The target is a GNAT superfamily N-acetyltransferase from Bacillales.

Target sequence: MEIIKELTKQEELLDVFSVIKQLRPQLDPDTFIKIFNDANENESYRMFALYSSKFPVAVIGFRTMTTLHNGKLIWINDLVTDSAYRSKGYGEKLLLYVIDWARENGYTGVSLSSGVQRLRAHSFYEDKMNFEKSSFVYKKLF

Starting minibinder sequence: EESEVFDFTFTIDLRKSMSEELLSDFLSLVVYLQENDDLSEEEEEKLFEEIMKKFDELEEEAKQ

Predicted complex (target, then binder):
């Protein structure tokens, strides 16, 4: 039985931490809770999880963004499927749920990102991207 | 990796009509790319080309 629910309580956040850690290996449980509470209170960050037979198998995190260009968006920042449950459609199911949620709540758009690791292929794909509907994000770690 | 990881951001306009089948196909490809970190260079390139193609189809359907 599959259930999707929003995570709002500390016990729920701890329950999904083993899945979150796969996406963000540097986190420990206490730091995860602290960051979640801050982002939820101050940045409208929300987290949903998909459960299969009462086990968390996928987690999604997003926040609201209002931009002059696109209006009221949700921006999906975190999506992870437990490594033992990948390629079973759980990630897509959770993502579609959030997109439907955004429609029902009057958002005008959803932004999501995908990483590509090849330098040469990145340059090629930059020329093909539709700049009106996509963008590139550069990250530098310190 | 020899350089920084680059994120491509796709923005889906929820105000426009779109095929649920195309949306689902696009999203499943994106999720597959994200879930599979052991893809070869050839596999990653081919997958990203499919993602771009599906996104283009999704946008074309949204125009009418």
């Amino acid at each position: 039985m599959e259930i999707i629910k929003e995570l709002t309580k500390q016990e729920e956040l701890l329950d999904v931490f083993s899945v979150i850690k796969q996406l963000r290996p540097q986190l420990d449980p206490d730091t995860f809770i602290k960051i979640f509470n801050d982002a939820n209170e101050n940045e409208s960050y929300r987290m949903f999880a998909l459960y299969s037979s009462k086990f968390p198998v996928a987690v999604i995190g997003f926040r609201t963004m209002t931009t002059l260009h696109n209006g009221k968006l949700i921006w999906i920042n975190d999506l992870v499927t437990d490594s033992a449950y990948r390629s079973k459609g759980y990630g897509e199911k959770l993502l579609l749920y959030v997109i439907d949620w955004a429609r029902e709540n009057g958002y005008t758009g959803v932004s999501l990102s995908s990483g590509v690791q090849r330098l040469r292929a990145h340059s090629f794909y930059e020329d093909k991207m539709n700049f009106e509907k996509s963008s590139f994000v550069y990250k530098k770690l310190f | 990796e020899e350089s920084e990881v680059f994120d491509f951001t796709f923005t889906i306009d929820l105000r426009k009509s779109m095929s649920e089948e195309l949306l689902s196909d696009f999203l499943s490809l994106v999720v597959y790319l994200q879930e599979n970190d052991d893809l070869s260079e050839e596999e990653e390139e081919k997958l990203f080309e499919e993602i771009m193609k599906k996104f283009d189809e999704l946008e074309e359907e949204a125009k009418q």

None of these binders has been made or tested, so every structure and binding effect here is a computed prediction.

## Ser3Glu, Phe6Met and Gln34Ile

Ser3Glu, Phe6Met and Gln34Ile together give a worse predicted binder than the starting design, our first baseline. Glu3, in a loop, only grazes the target. On the binder's strand, Met6 keeps its backbone hydrogen bond to target Val116 and its contact with His122, but trades Leu119 and Tyr138 for Tyr125 and Phe136. In the first helix, Gln34 hydrogen-bonds to the backbone of target Leu79, something isoleucine's side chain cannot do.

Losing that polar anchor may be the cost, although no mutation is isolated and binder Asp7 also loses its salt bridge to target Lys139. The baseline stays.

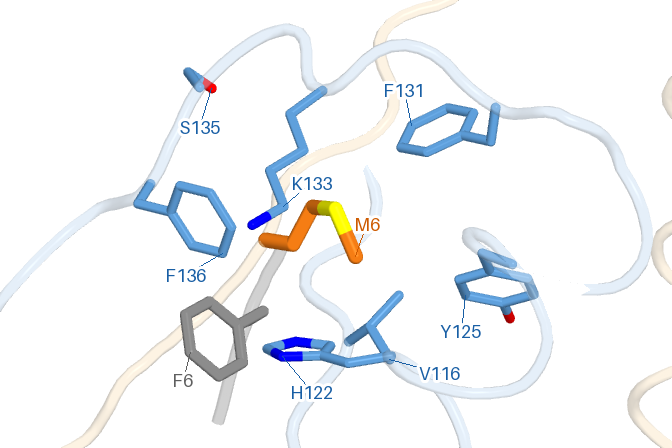
Phe6Met, with the old side chain in gray, the new one in orange, and target residues including Val116, His122, Tyr125 and Phe136 in blue. Throughout, dashed lines are the polar contacts of just the one model drawn; the description keeps to bonds found in a majority of the models.

## Val31Tyr, Asn36Val and Glu44Gln

In this binder, Val31Tyr, Asn36Val and Glu44Gln sharply reduce predicted binding, leaving no reliable model of the complex. In the baseline, Val31 in the first helix sits against target Gly91 and Glu92, while the loop residue Asn36 has no lasting contact. Glu44, in the second helix, touches target Val116 and forms a salt bridge with Arg118.

Glycine lets a neighboring helix come very close, so tyrosine may be too large for position 31. Neutralizing Glu44 could also contribute. All three are discarded.

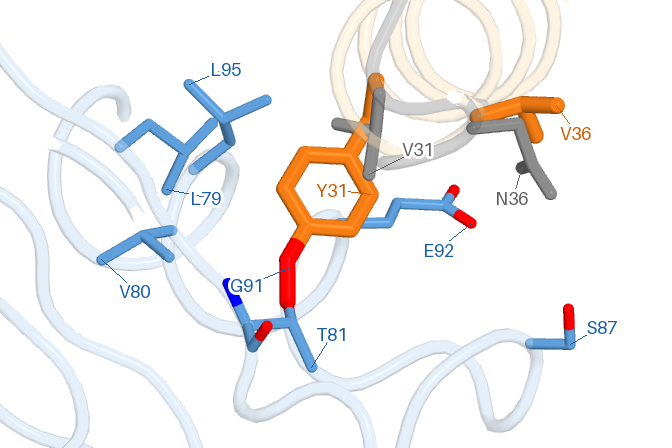
Val31Tyr and Asn36Val, with target Leu79, Thr81, Ser87, Gly91, Glu92 and Leu95.

## Glu4Trp, Phe6Met and Thr11Phe

In the presence of Glu4Trp, Phe6Met and Thr11Phe, predicted binding appears unaffected. All three lie on the binder's strand. Trp4 rests against target Tyr138, Lys139 and Lys140, where glutamate made only glancing contact, and Met6 again shifts toward Tyr125 and Phe136. Phe11 reaches target Asn70 and Gly109 but gives up threonine's hydrogen bonds to Ser111 and the Lys133 backbone. New packing may be offsetting lost polar contacts. None is kept.

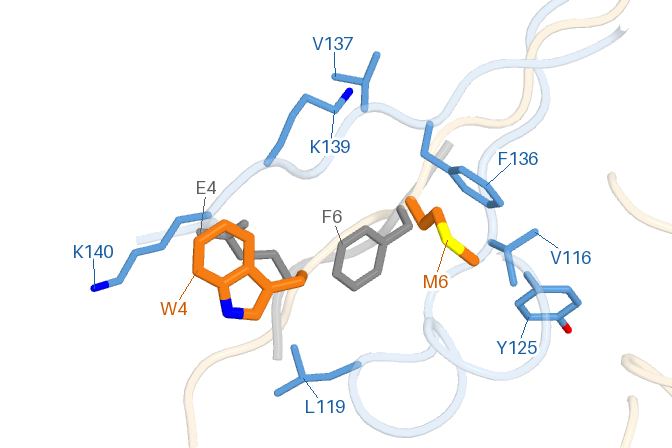
Phe6Met and Glu4Trp, with target Val116, Tyr125, Phe136, Lys139 and Lys140.

## Phe6Met

Phe6Met alone: no real change in predicted binding. The backbone bond to target Val116 survives, as does contact with His122, and the flexible methionine finds Arg118, Ala121 and Phe136 in place of Leu119 and Tyr138. The aromatic ring seems dispensable here, which suggests that this mutation alone does not explain the first variant's decline. The baseline keeps Phe6 for this round.

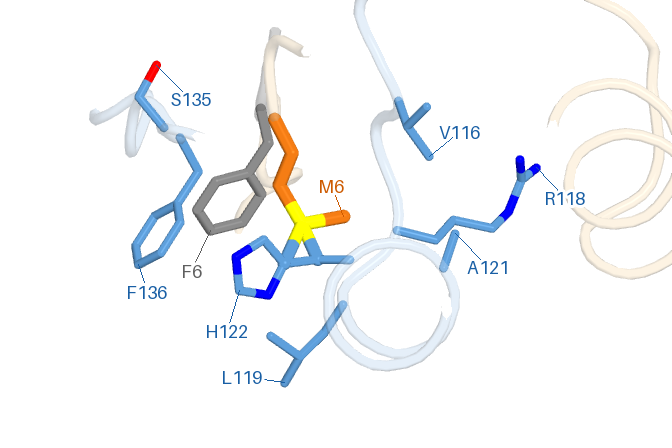
Phe6Met, with target Val116, Arg118, Ala121, His122 and Phe136.

## Asp7Asn, Tyr32Asp and Gln34Arg

Asp7Asn, Tyr32Asp and Gln34Arg do not noticeably alter this binder's modelled binding. Asn7 retains the strand's backbone bond to target Val137 and leans against that residue, but has no charge to pair with Lys139. Position 32, in the first helix, makes no lasting contact either way.

Arg34 hydrogen-bonds to the backbone of target Ser113 instead of Leu79. Unlike isoleucine, it can still donate a hydrogen bond, which may be why it is tolerated. The baseline is unchanged.

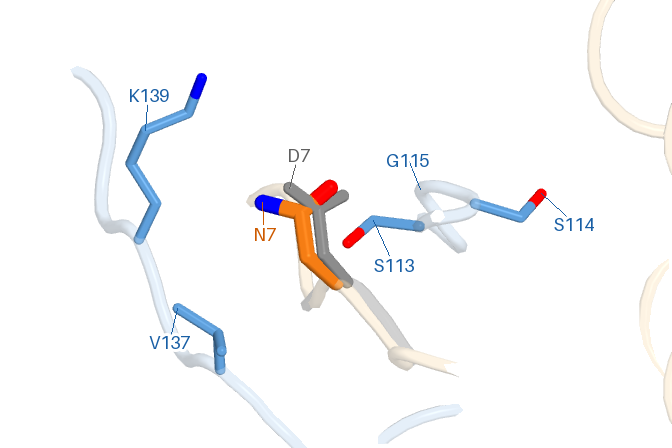
Asp7Asn, with target Ser113, Ser114, Gly115, Val137 and Lys139.

## Ser28Gly

With Ser28Gly present, binding is predicted to stay about the same. Serine at this spot in the first helix only brushes target Glu92, and so does glycine, so there seems little to lose. Ser28 stays.

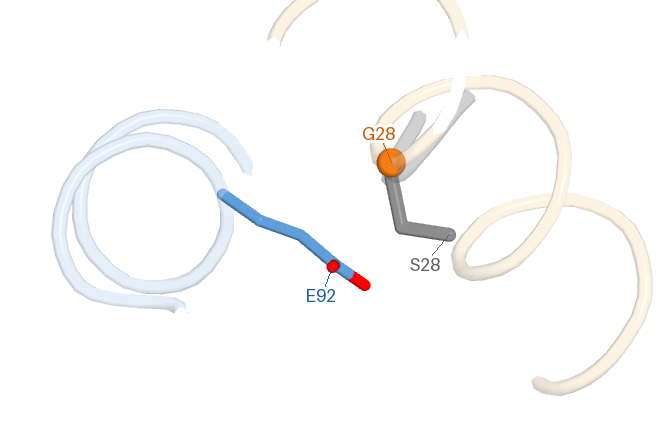
Ser28Gly beside target Glu92.

## Phe6His, Arg15Lys and Val31Lys

Phe6His, Arg15Lys and Val31Lys: a far worse predicted binder, with no dependable placement on the target. Histidine puts a more polar ring where Phe6 meets target Leu119, His122 and Tyr138. Lysine preserves the charge of Arg15, a loop residue lying against target Thr108.

Lys31 brings a long, charged side chain to the close approach at target Gly91. Both variants that enlarge Val31 fare badly, hinting at a size limit, but each carries other mutations. The set is dropped.

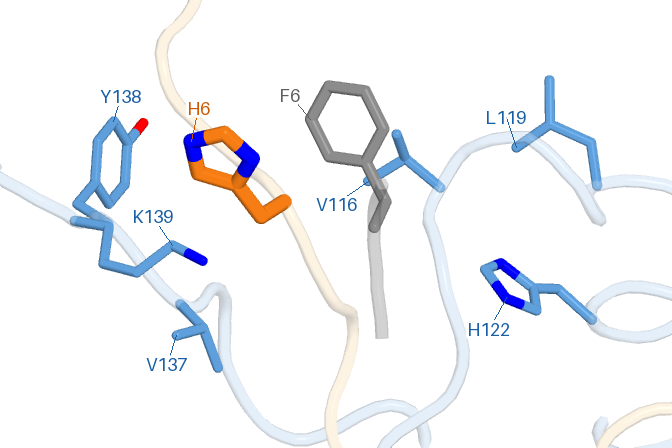
Phe6His, with target Val116, Leu119, His122 and Tyr138.

## Phe6Met, Asp7Glu and Leu27Ala

In this binder, Phe6Met, Asp7Glu and Leu27Ala boost predicted binding. Met6 holds the backbone bond to target Val116 without steady side-chain packing. Glu7 only skims target Ser114, Gly115 and Lys139, lacking aspartate's salt bridge and backbone bond. In the first helix, Ala27 keeps target Leu96 but loses Leu95 and Ile99.

Elsewhere, binder Leu23 picks up target Ile99 and binder Glu45 pairs with target Arg120, while binder Phe8 loses its packing. A smaller residue at 27 might let the helix settle differently, but these contacts do not really explain the gain. Phe6Met was neutral alone, and the other two are not separated. All three enter the new baseline.

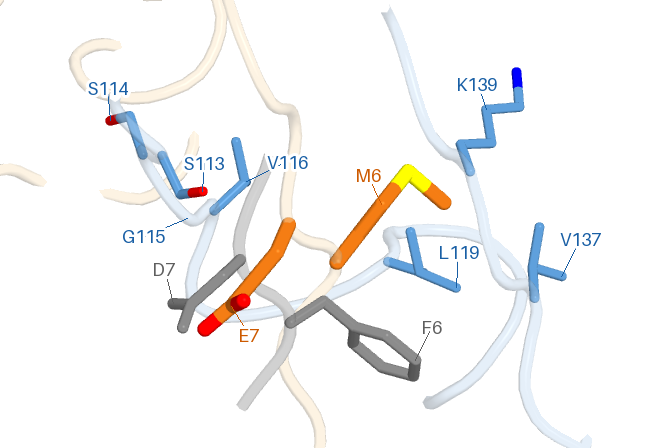
Phe6Met and Asp7Glu, with target Ser114, Gly115, Val116, Val137 and Lys139.

## Met52Phe

In the presence of Met52Phe, modelled binding looks unchanged. Met52, in the second helix, has no stable target contact in this baseline, whereas phenylalanine reaches target Met129. The hydrophobic pairing is chemically reasonable but brings no clear benefit, and Met52 is retained.

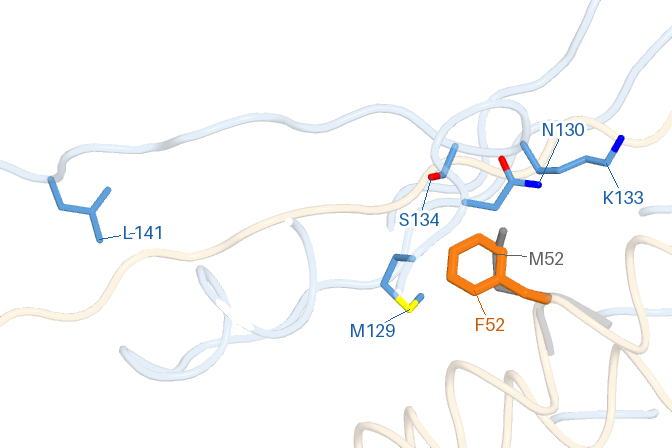
Met52Phe, with target Met129, Asn130, Lys133, Ser134 and Leu141.

## Phe48Met

Phe48Met: a better binder, by prediction. In the baseline, Phe48 in the second helix contacts only target Val116. Methionine keeps that contact and extends to Ser114, Gly115 and Tyr125. A slender, flexible chain probably follows the surface of this target strand better than a rigid ring can.

Binder Ala27 also regains target Leu95, and binder Glu35 forms a backbone hydrogen bond to target Arg86. As the only change, Phe48Met earns the credit and joins the baseline.

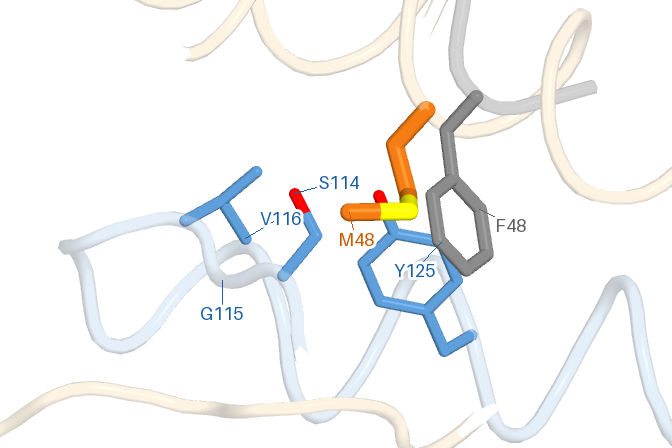
Phe48Met, with target Ser114, Gly115, Val116 and Tyr125.

## Ser28Gly, Phe55Tyr and Glu59Met

Here, Ser28Gly, Phe55Tyr and Glu59Met leave predicted binding essentially where it was. Ser28 now hydrogen-bonds to target Glu92, and glycine gives that up. In the second helix, neither ring at position 55 engages the target steadily. Met59 removes a negative charge close to target Glu132 but makes no contact of its own. These effects may cancel, or each may simply be small. The baseline stands.

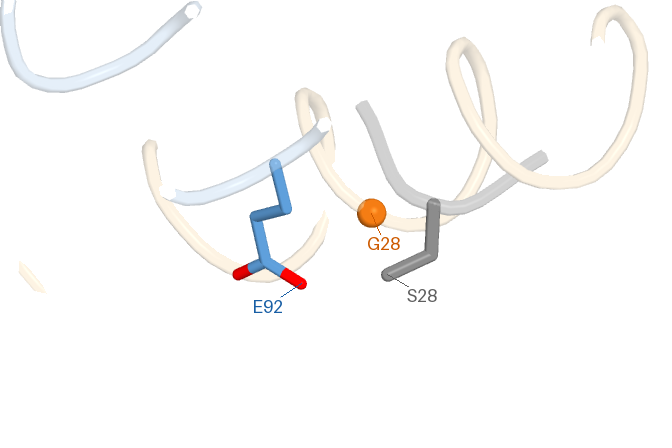
Ser28Gly next to target Glu92.

## Asp37Pro

With Asp37Pro in place, the computed binding appears unaffected. Asp37, in the loop between the binder's helices, has only fleeting contact with target Arg86, and proline has no steady contact at all. Binder Gln34 also loses its packing against target Leu79. The loop seems to tolerate a more rigid residue without profiting, so Asp37 stays.

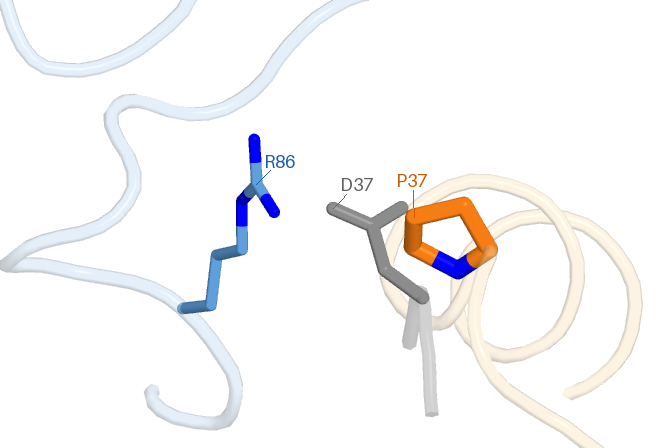
Asp37Pro near target Arg86.

## Leu14Gln

Leu14Gln: a much worse predicted binder, for which no trustworthy complex emerges. Leu14 sits in the loop just after the binder's strand, nestled among target Ala102, Arg103, Tyr107, Thr108, Gly109 and Val110, and its backbone hydrogen-bonds to Thr108.

Glutamine is similar in size, but its amide needs hydrogen-bond partners that this pocket probably cannot supply. Such a large effect from a single mutation suggests that Leu14 is a hydrophobic anchor. It is kept.

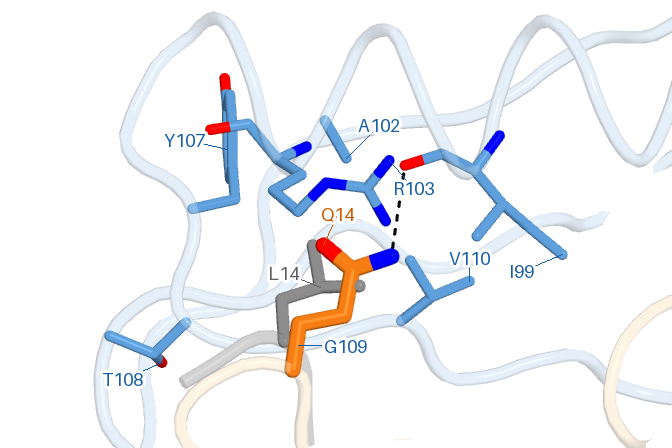
Leu14Gln, with target Ala102, Arg103, Tyr107, Thr108, Gly109 and Val110.

## Ser28Gly on the current baseline

On its own, Ser28Gly does not alter this binder's predicted binding appreciably. The hydrogen bond to target Glu92 disappears, as does the backbone bond from binder Glu35 to target Arg86. Neither appears essential, and the baseline keeps its serine.

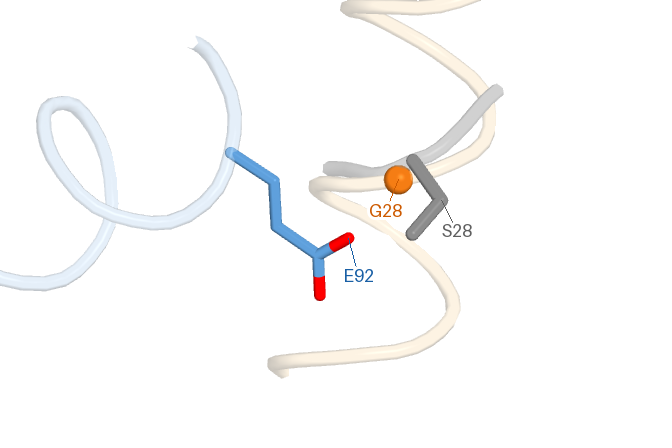
Ser28Gly, shown with target Glu92.

## Glu4Tyr, Phe8Val and Asp13Met

In the presence of Glu4Tyr, Phe8Val and Asp13Met, predicted binding is diminished. Along the binder's strand, Tyr4 and Met13 turn marginal contacts into packing, against target Tyr138 and Thr108 respectively, though binder Arg15 loses Thr108. Phe8 lies among target Tyr125, Met129 and Phe136 in this baseline. Valine keeps the backbone bond to Ser114 but reaches only Met129.

An underfilled hydrophobic patch is a plausible cause. It remains uncertain, since the mutations come together and an earlier variant improved while Phe8 lost its packing. None is adopted.

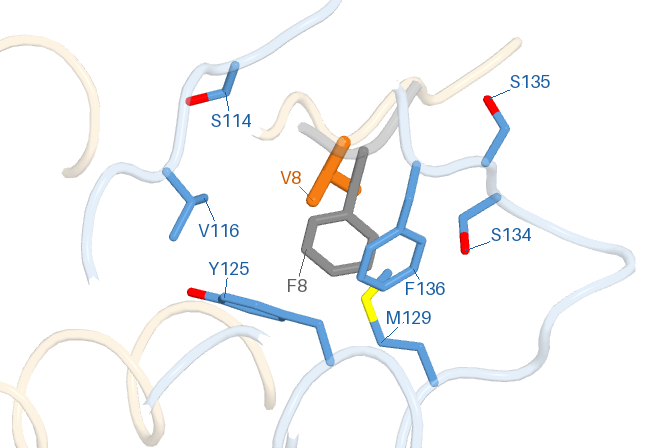
Phe8Val, with target Ser114, Tyr125, Met129 and Phe136.

## Glu41Gln

Glu41Gln: no change in expected binding. Glu41, in the second helix, only grazes target Arg118, and glutamine is similarly loose beside Gln117 and Arg118. With no steady salt bridge to break, the charge seems to matter little. Glu41 stays.

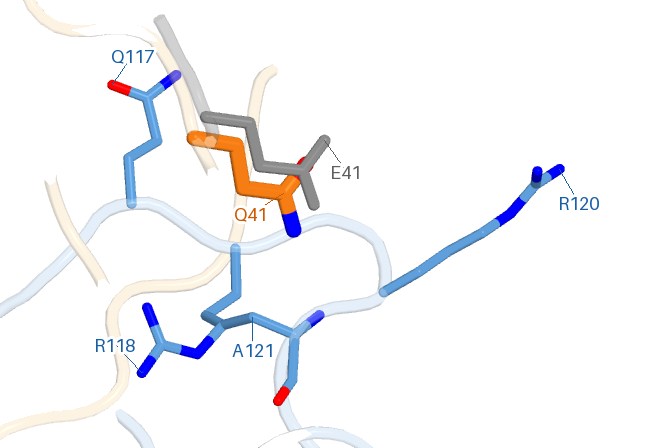
Glu41Gln, with target Gln117, Arg118, Arg120 and Ala121.

## The best design

The best design carries Phe6Met, Asp7Glu, Leu27Ala and Phe48Met. It is predicted to bind better than the start, with a confidently modelled interface.

Final sequence: EESEVMEFTFTIDLRKSMSEELLSDFASLVVYLQENDDLSEEEEEKLMEEIMKKFDELEEEAKQ

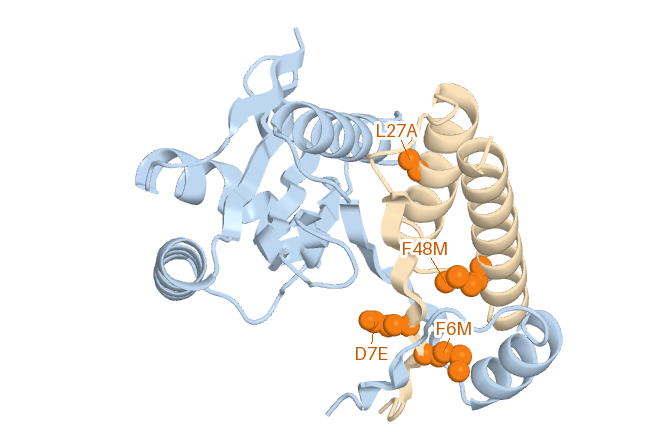
The final complex, with the target in pale blue, the binder in pale orange and the side chains that differ from the start as orange spheres.

## What this target wants

The predictions favor a binder strand that pairs with the target's, through backbone hydrogen bonds from binder positions 6, 8, 10 and 12 to target Val116, Ser114, Leu112 and Val110. Position 6 accepts phenylalanine or methionine, and position 8 probably prefers a large hydrophobic residue against target Tyr125, Met129 and Phe136. Glu7 pairs with target Lys139 in the final model, though that charge looks optional. The clearest requirement is a hydrophobic anchor such as leucine at 14.

In the first helix, the models favor nonpolar residues at 23 and 27 against target Leu95, Leu96 and Ile99, with alanine sufficient at 27. Position 31 likely needs to stay compact beside target Gly91, and 34 seems to suit a hydrogen-bond donor. Binder Glu35 supplies polar contacts around target Thr81 and Arg86. In the second helix, methionine at 48 is preferred over phenylalanine, and Glu45 pairs with target Arg120.

The predictions argue against a polar residue at 14 and, less firmly, against bulk at 31, a small residue at 8 or a nonpolar one at 34. The changes tried at 28, 37, 41, 52, 55 and 59 offer little predicted gain.